The target was the DUF3024 domain-containing protein from Ferrovum myxofaciens.

Target sequence: MERYPHPNEVDFKRIQKKLSERCRYRYVSPEVHSIPGGYEVRSPCCSRNIDKTGGTIDIARIEFNRESGTWQLYRKDHSHGTWCLESEFETLPLLLTVLNQDKHRKFWP

Starting nanobody, numbered sequentially along the chain: EVQLVESGGGVVQPGGSLRLSCVASRISYDLYAMAWYRQTPGNQRDWLATILGDTITIYADSVKGRFTVSRDNAKNTVYLQMNSLRPEDTALYYCRDHFTGYWGQGTLVTVSS

In silico complex, binder last:
């Protein structure tokens, strides 16, 4: 059996639980999706001007870099459709705290 | 171009205390996520503590309960209060801005009798 460090069930549930504690919109929950090497966070979008499909909008991508031993936080550049590395953190709880607070409004609409 | 300058290092006896300072200059934005690291020769830099905004602090297990990170936004300064120092705390100590990735030059702490 082949086991990869990410995605995995433990960290998926940690991400899901931590993001659900964000109290911005009580009836709008972010979605967490496993991807090769990590996790993607998406949120329902209420504005058709932001998301023309009327579905979900990409918020963040979370990956673990085994060489550096750090967690990488990516922001979605919606203008170019690309993921941009925002920062690296030594622990997942630190990354998730930064993502939830979003002090500079870089992630959540 | 953020410039970070650490200070407050020196020689202390085991069980002693030191307070390190990290002064930031050339700031065009709020220094939201500031951290302290240390490095011994031949090793990678070890993360010690991070302060987010004014109140949220996160510590590595090796220093939890002994080190305290704080900040004074009026002075653009982040502090590391180090108590109950041990010989294994001897290292070059750095501060870092998580978002810009800039490092200071470091300040040396030596713990010996």
């Amino acid at each position: 059996m082949e086991r990869y460090p990410h995605p995995n069930e433990v960290d998926f549930k940690r991400i899901q639980k931590k993001l659900s504690e964000r109290c911005r919109y009580r009836y709008v929950s972010p979605e967490v999706h496993s991807i090769p090497g990590g996790y993607e966070v998406r949120s329902p979008c209420c504005s058709r001007n932001i998301d023309k499909t009327g579905g979900t909008i990409d918020i963040a991508r979370i990956e673990f870099n085994r060489e550096s031993g750090t967690w990488q936080l990516y922001r979605k550049d919606h203008s170019h459709g690309t993921w941009c590395l925002e920062s690296e953190f030594e622990t997942l709880p630190l990354l998730l705290t930064v993502l939830n607070q979003d002090k500079h409004r870089k992630f959540w609409p | 171009e953020v410039q970070l300058v650490e200070s407050g290092g020196g020689v202390v006896q085991p069980g002693g205390s030191l307070r390190l300072s990290c002064v930031a200059s050339r700031i065009s934005y709020d220094l939201y996520a500031m951290a302290w690291y240390r490095q011994t020769p031949g090793n990678q830099r070890d993360w010690l503590a991070t302060i987010l905004g004014d109140t949220i602090t996160i510590y590595a297990d090796s220093v939890k309960g002994r080190f305290t990170v704080s900040r004074d936004n009026a002075k653009n300064t982040v502090y590391l209060q180090m108590n109950s120092l041990r010989p294994e705390d001897t290292a070059l100590y750095y501060c870092r801005d998580h978002f810009t990735g800039y490092w200071g030059q470091g300040t040396l702490v030596t713990v010996s009798s």

All structures and binding effects here were computed, and none was measured.

## Trial 1

The predicted binding outcome for I56Q+I58F+H98L, compared with the starting design, was a loss. In the binder's CDR2, Ile56 had packed against target Thr97 and Ile58 against target Leu94. In CDR3, His98 had hydrogen-bonded with target Ser87 and Glu88 and touched Phe89. Leucine offers no side-chain hydrogen bond, but with three swaps and no reliable pose, the cause stayed open.

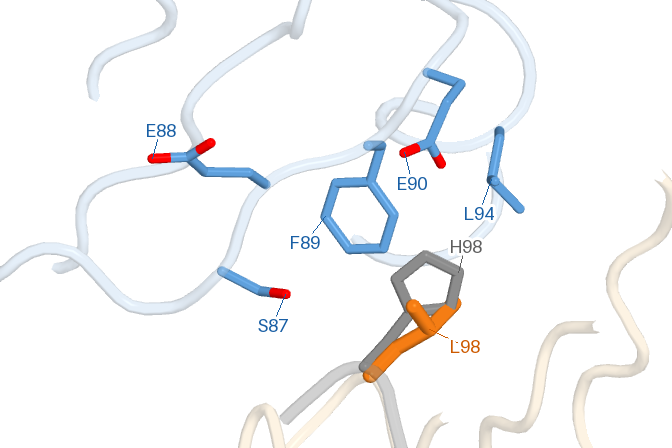
H98L (old side chain gray, new orange) overlaid on the earlier pose, near target Ser87, Glu88 and Phe89 (blue). The close-ups each come from a single predicted structure, whose polar contacts are dashed; the discussion ignores those that don't recur across predictions.

## Trial 2

The complex with the Y32F+L52F+F99Y variant was predicted to be much weaker than with the running best, still the starting design. All three original residues had touched target Val98, and CDR1's Tyr32 had also hydrogen-bonded to target Gln101. One hydroxyl was removed, while bulk and another hydroxyl were added around a nonpolar patch. No dependable structure showed which change mattered.

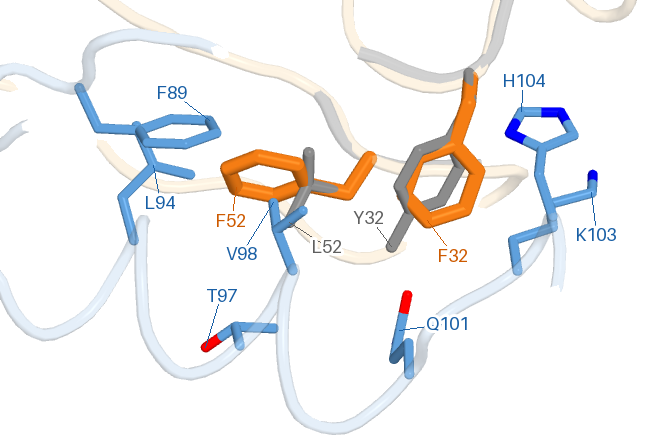
Y32F and L52F overlaid on the earlier pose, near target Leu94, Val98 and Gln101.

## Trial 3

Y32W yielded a binder expected to grip the target more firmly, and it became the running best. Tryptophan gave up the hydrogen bond to target Gln101 but packed against that residue as well as Val98 and Lys103, so its broader ring may have compensated. Binder Trp47 took over from Leu52 in touching target Leu94, and His98 lost its bond to the target's Glu88 backbone.

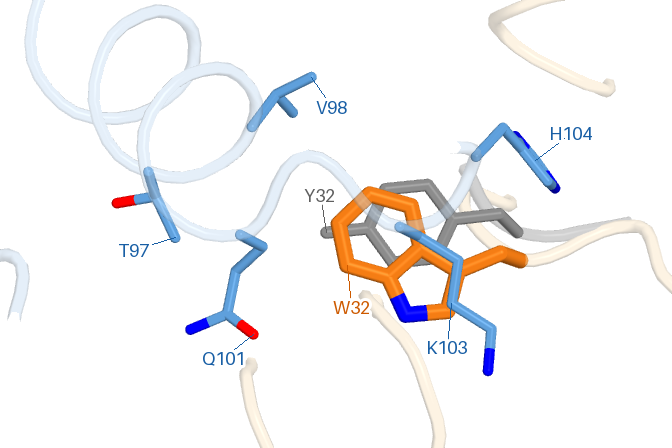
Y32W beside target Val98, Gln101 and Lys103.

## Trial 4

H98S, in the binder's CDR3, greatly weakened predicted binding. His98 had rested on target Phe89 and made a backbone hydrogen bond to target Ser87. The smaller serine may have covered too little surface in this background, though its placement was uncertain.

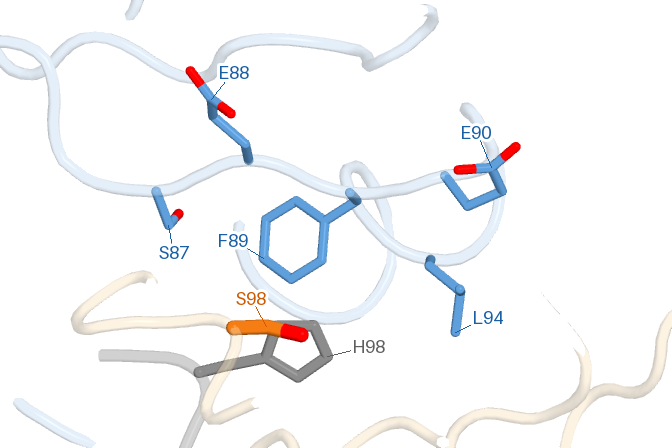
H98S near target Ser87, Glu88 and Phe89.

## Trial 5

Per the model, T50R+I56R severely impaired recognition of the target. In the running best, CDR2's Thr50 lay against target Leu94 and Ile56 against target Gln101. Two long, charged side chains plausibly suited this uncharged stretch of helix poorly, but the variant could not be placed reliably.

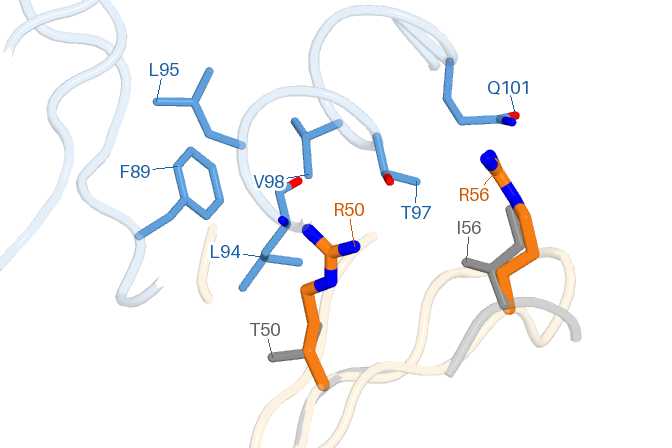
T50R and I56R overlaid on the earlier pose, near target Leu94, Thr97 and Gln101.

## Trial 6

With F99Y, the predicted interaction was badly undermined. CDR3's Phe99 had packed against target Val98, and the swap added only a hydroxyl. No trustworthy pose emerged, but that group may have been crowded or buried without a partner. This swap alone could have accounted for trial 2.

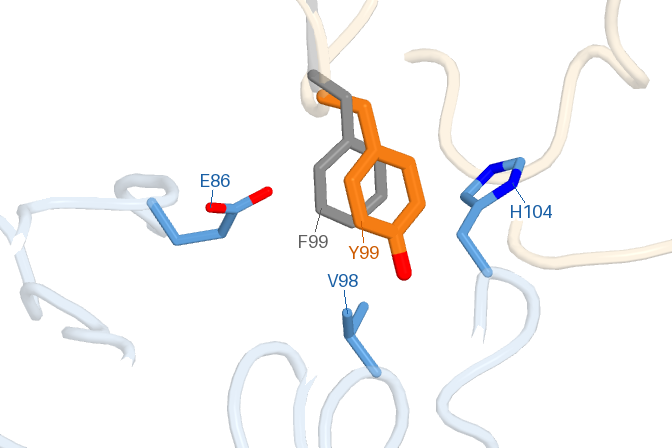
F99Y near target Glu86, Val98 and His104.

## Trial 7

For L52I, the computed binding outcome against the running best was a loss. Binder Leu52 had sat on target Thr97 and Val98. Isoleucine is equally large and similarly hydrophobic, which suggested a sensitivity to exact shape, although no clear pose confirmed it.

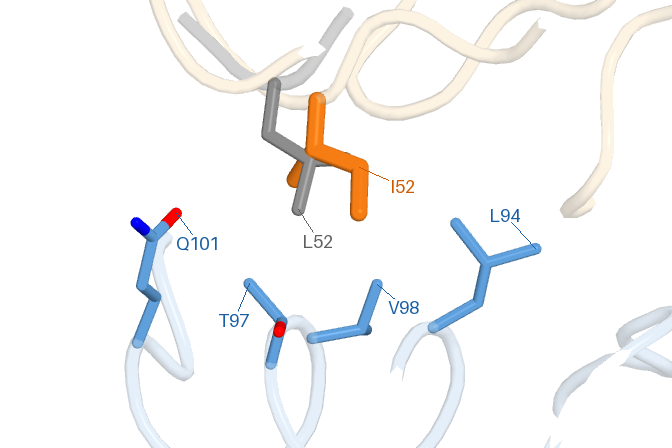
L52I near target Leu94, Thr97 and Val98.

## Trial 8

The L52R+I58E variant was modelled as binding far less tightly than the running best. Binder Leu52 had covered target Thr97 and Val98, while Ile58 covered target Leu94 and Thr97. Both hydrophobic side chains became charged, and without a credible structure this trial could not separate their effects.

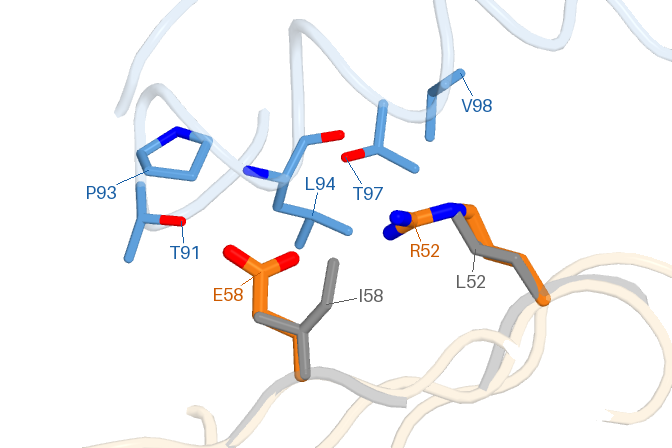
L52R and I58E overlaid on the earlier pose, near target Leu94, Thr97 and Val98.

## Trial 9

D30E+I56Q gave a binder predicted to hold the target much less firmly. CDR1's Asp30 had only grazed target His104, and Ile56 had leaned on target Gln101. Gln56 had also featured in trial 1, hinting that a nonpolar residue fitted better there, but it was never tested alone and this variant's pose was unresolved.

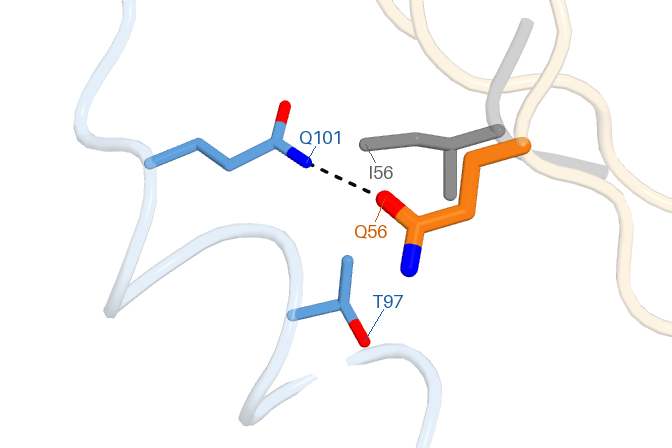
I56Q near target Thr97 and Gln101.

## Trial 10

L52F, in the binder's CDR2, sharply weakened computed binding. The variant had no convincing pose, but an aromatic ring was probably too bulky for the space leucine had occupied against target Thr97 and Val98. That made a second swap from trial 2 unfavorable on its own.

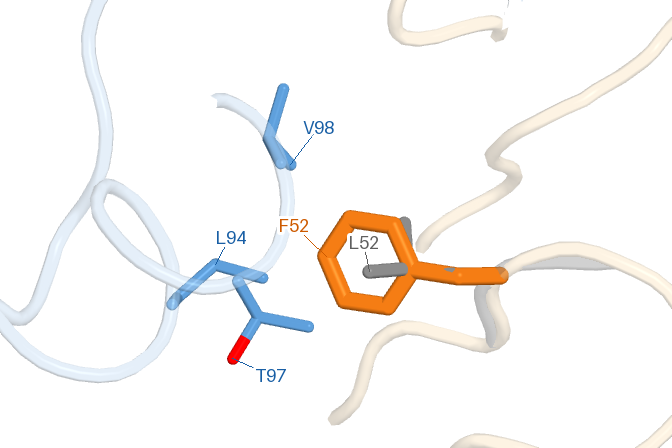
L52F overlaid on the earlier pose, near target Leu94, Thr97 and Val98.

## Trial 11

According to the model, W32Y+L52T strongly impaired recognition. Binder Trp32 had spanned target Val98, Gln101 and Lys103, and Leu52 had touched target Thr97 and Val98. Reverting to tyrosine undid trial 3, while threonine brought a hydroxyl to a hydrophobic contact. Both may have contributed, as the binder's position was left uncertain.

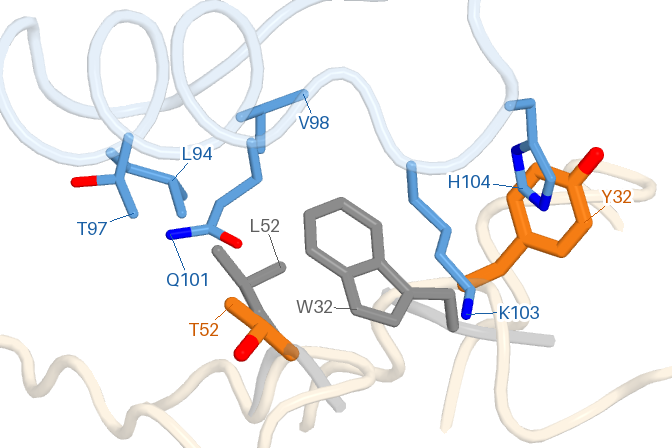
W32Y and L52T overlaid on the earlier pose, near target Thr97, Val98, Gln101 and Lys103.

## Trial 12

Through I58E, the predicted interaction was reinforced, and the swap joined Trp32 in the running best. Isoleucine had packed on target Leu94 and Thr97. Glutamate kept the Leu94 contact and reached target Thr91 with a hydrogen bond, apparently suiting the boundary between loop and helix. This pointed to Arg52 as the problem in trial 8.

Binder Leu52 regained target Leu94, His98 recovered its bond to the Glu88 backbone, and Phe99 met target His104. In exchange, binder Trp32, Trp47 and Ile56 lost their packing on target Val98, Leu94 and Gln101, respectively.

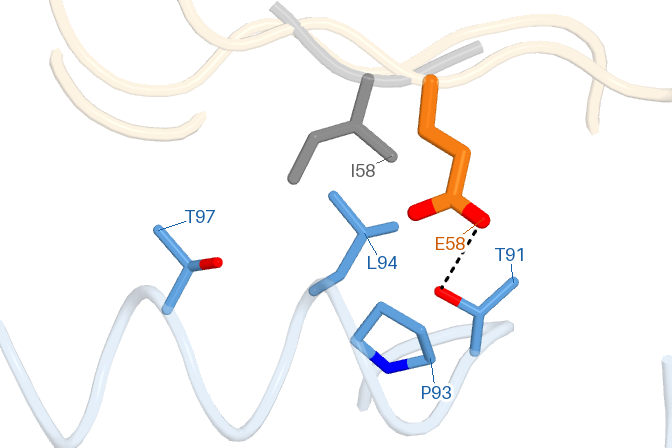
I58E beside target Thr91, Leu94 and Thr97.

## Trial 13

The modelled binding outcome for W32Y+H98S+G101L was a gain over the running best, and all three swaps were carried forward. Binder Tyr32 restored the hydrogen bond to target Gln101 and the packing on Val98. Ser98 lacked histidine's bond to target Ser87, but still touched Phe89 and paired backbone to backbone with Glu88. CDR3's Leu101 packed against target Glu88, where glycine had made no steady contact.

Binder Asp30 also formed a salt bridge with target Lys103, and Phe99 traded target His104 for Ser87. No swap could take sole credit, but serine's contrast with trial 4 suggested that its effect depended on the surrounding sequence.

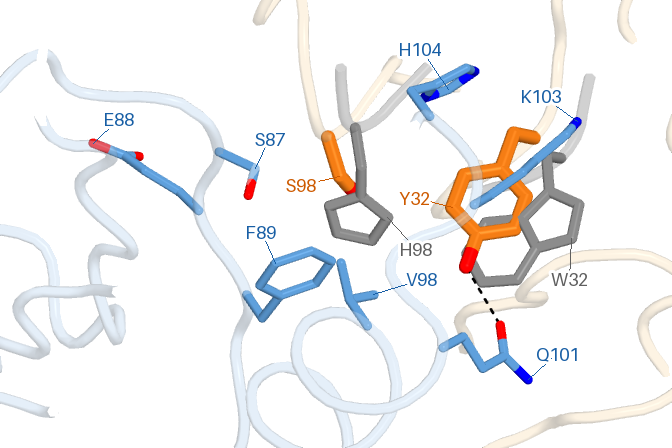
H98S and W32Y near target Glu88, Phe89, Val98, Gln101 and Lys103.

## Trial 14

The complex with Y32A+I56S+L101R was predicted to be far weaker than with the running best. Alanine removed the side chain that had engaged target Val98, Gln101 and Lys103, a likely cost. Binder Ile56 had only brushed the helix, and Leu101 had rested on target Glu88. Arginine might have paired with that glutamate, but no reliable pose showed it.

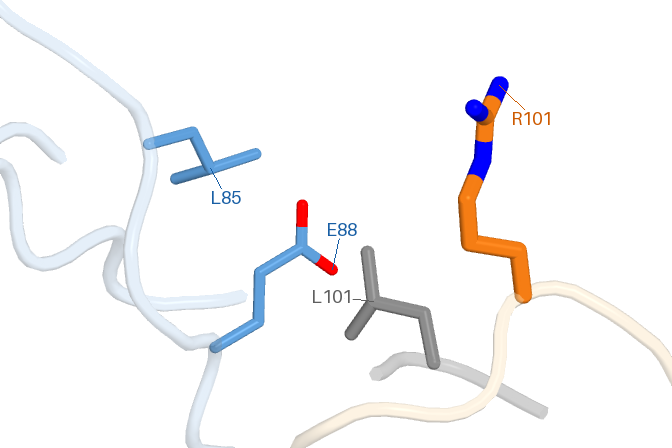
L101R overlaid on the earlier pose, near target Leu85 and Glu88.

## Trial 15

R96E+L101F produced a binder expected to grip much less firmly. CDR3's Arg96 had made only marginal contact with target Glu88, yet reversing its charge could have introduced repulsion. Phenylalanine may also have fitted against Glu88 less well than leucine. The uncertain structure did not distinguish these explanations.

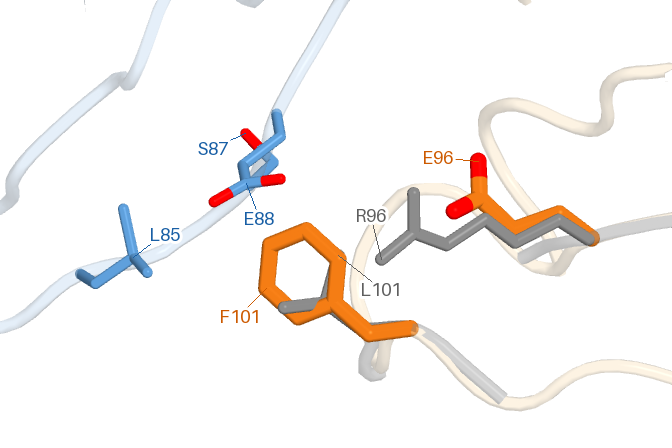
L101F and R96E overlaid on the earlier pose, near target Leu85, Ser87 and Glu88.

## Trial 16

L52V+S98N, in the binder's CDR2 and CDR3, strengthened predicted binding, and both swaps were kept. Asn98 preserved serine's backbone pairing and Phe89 contact, while adding hydrogen bonds to the target's Glu88 backbone and to Glu90. Binder Thr50 also gained a bond to Glu90. Val52 touched only target Val98, giving up Leu94 and Thr97. The richer polar network plausibly drove the gain, though neither swap was isolated.

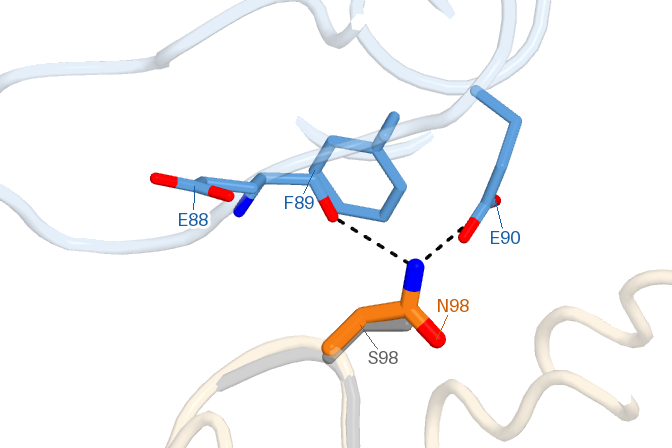
S98N beside target Glu88, Phe89 and Glu90.

## What the predictions favor

The best design overall came from trial 16. It carried L52V+I58E+H98N+G101L relative to the start and was predicted to bind far better, with a confidently modelled interface.

Final sequence: EVQLVESGGGVVQPGGSLRLSCVASRISYDLYAMAWYRQTPGNQRDWLATIVGDTITEYADSVKGRFTVSRDNAKNTVYLQMNSLRPEDTALYYCRDNFTLYWGQGTLVTVSS

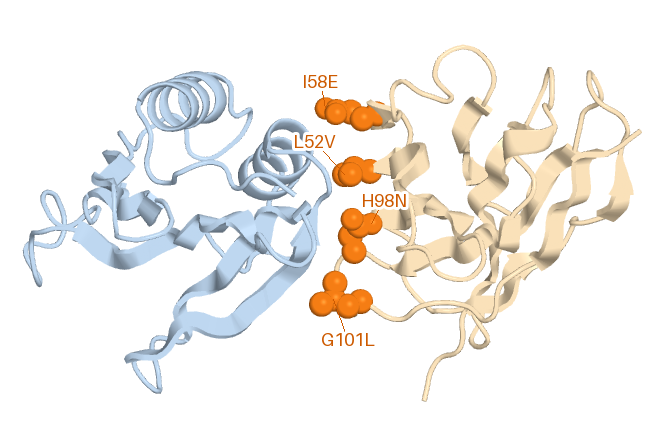
The final complex, with the target pale blue, the binder pale orange and side chains that differ from the start as orange spheres.

Along the target's strand and loop from Glu88 to Thr91, the predictions favored polar partners backed by packing. Binder Asn98, Tyr37 and Thr50 hydrogen-bonded to Glu90, and Trp47 lay against Glu90 and Thr91. Target Glu88 took backbone bonds from Asn98, packing from Leu101 and a salt bridge from Arg96.

On the target's helix, they favored closely fitting, mostly nonpolar contacts: binder Phe99 and a modest aliphatic residue at 52 against Val98, and Ile56 against Thr97. Glutamate was preferred to isoleucine at binder position 58, although in the final model it only packed on target Leu94. Further along, binder position 32 suited tyrosine or tryptophan, depending on context, and Asp30 paired with target Lys103 and His104.

The clearest things to avoid in the binder were tyrosine at 99 and phenylalanine or arginine at 52, where even isoleucine was disfavored. Arginine at 50, polar residues at 56, alanine at 32, glutamate at 96 and replacements for Leu101 also fared poorly in the predictions, but were tested only in combination.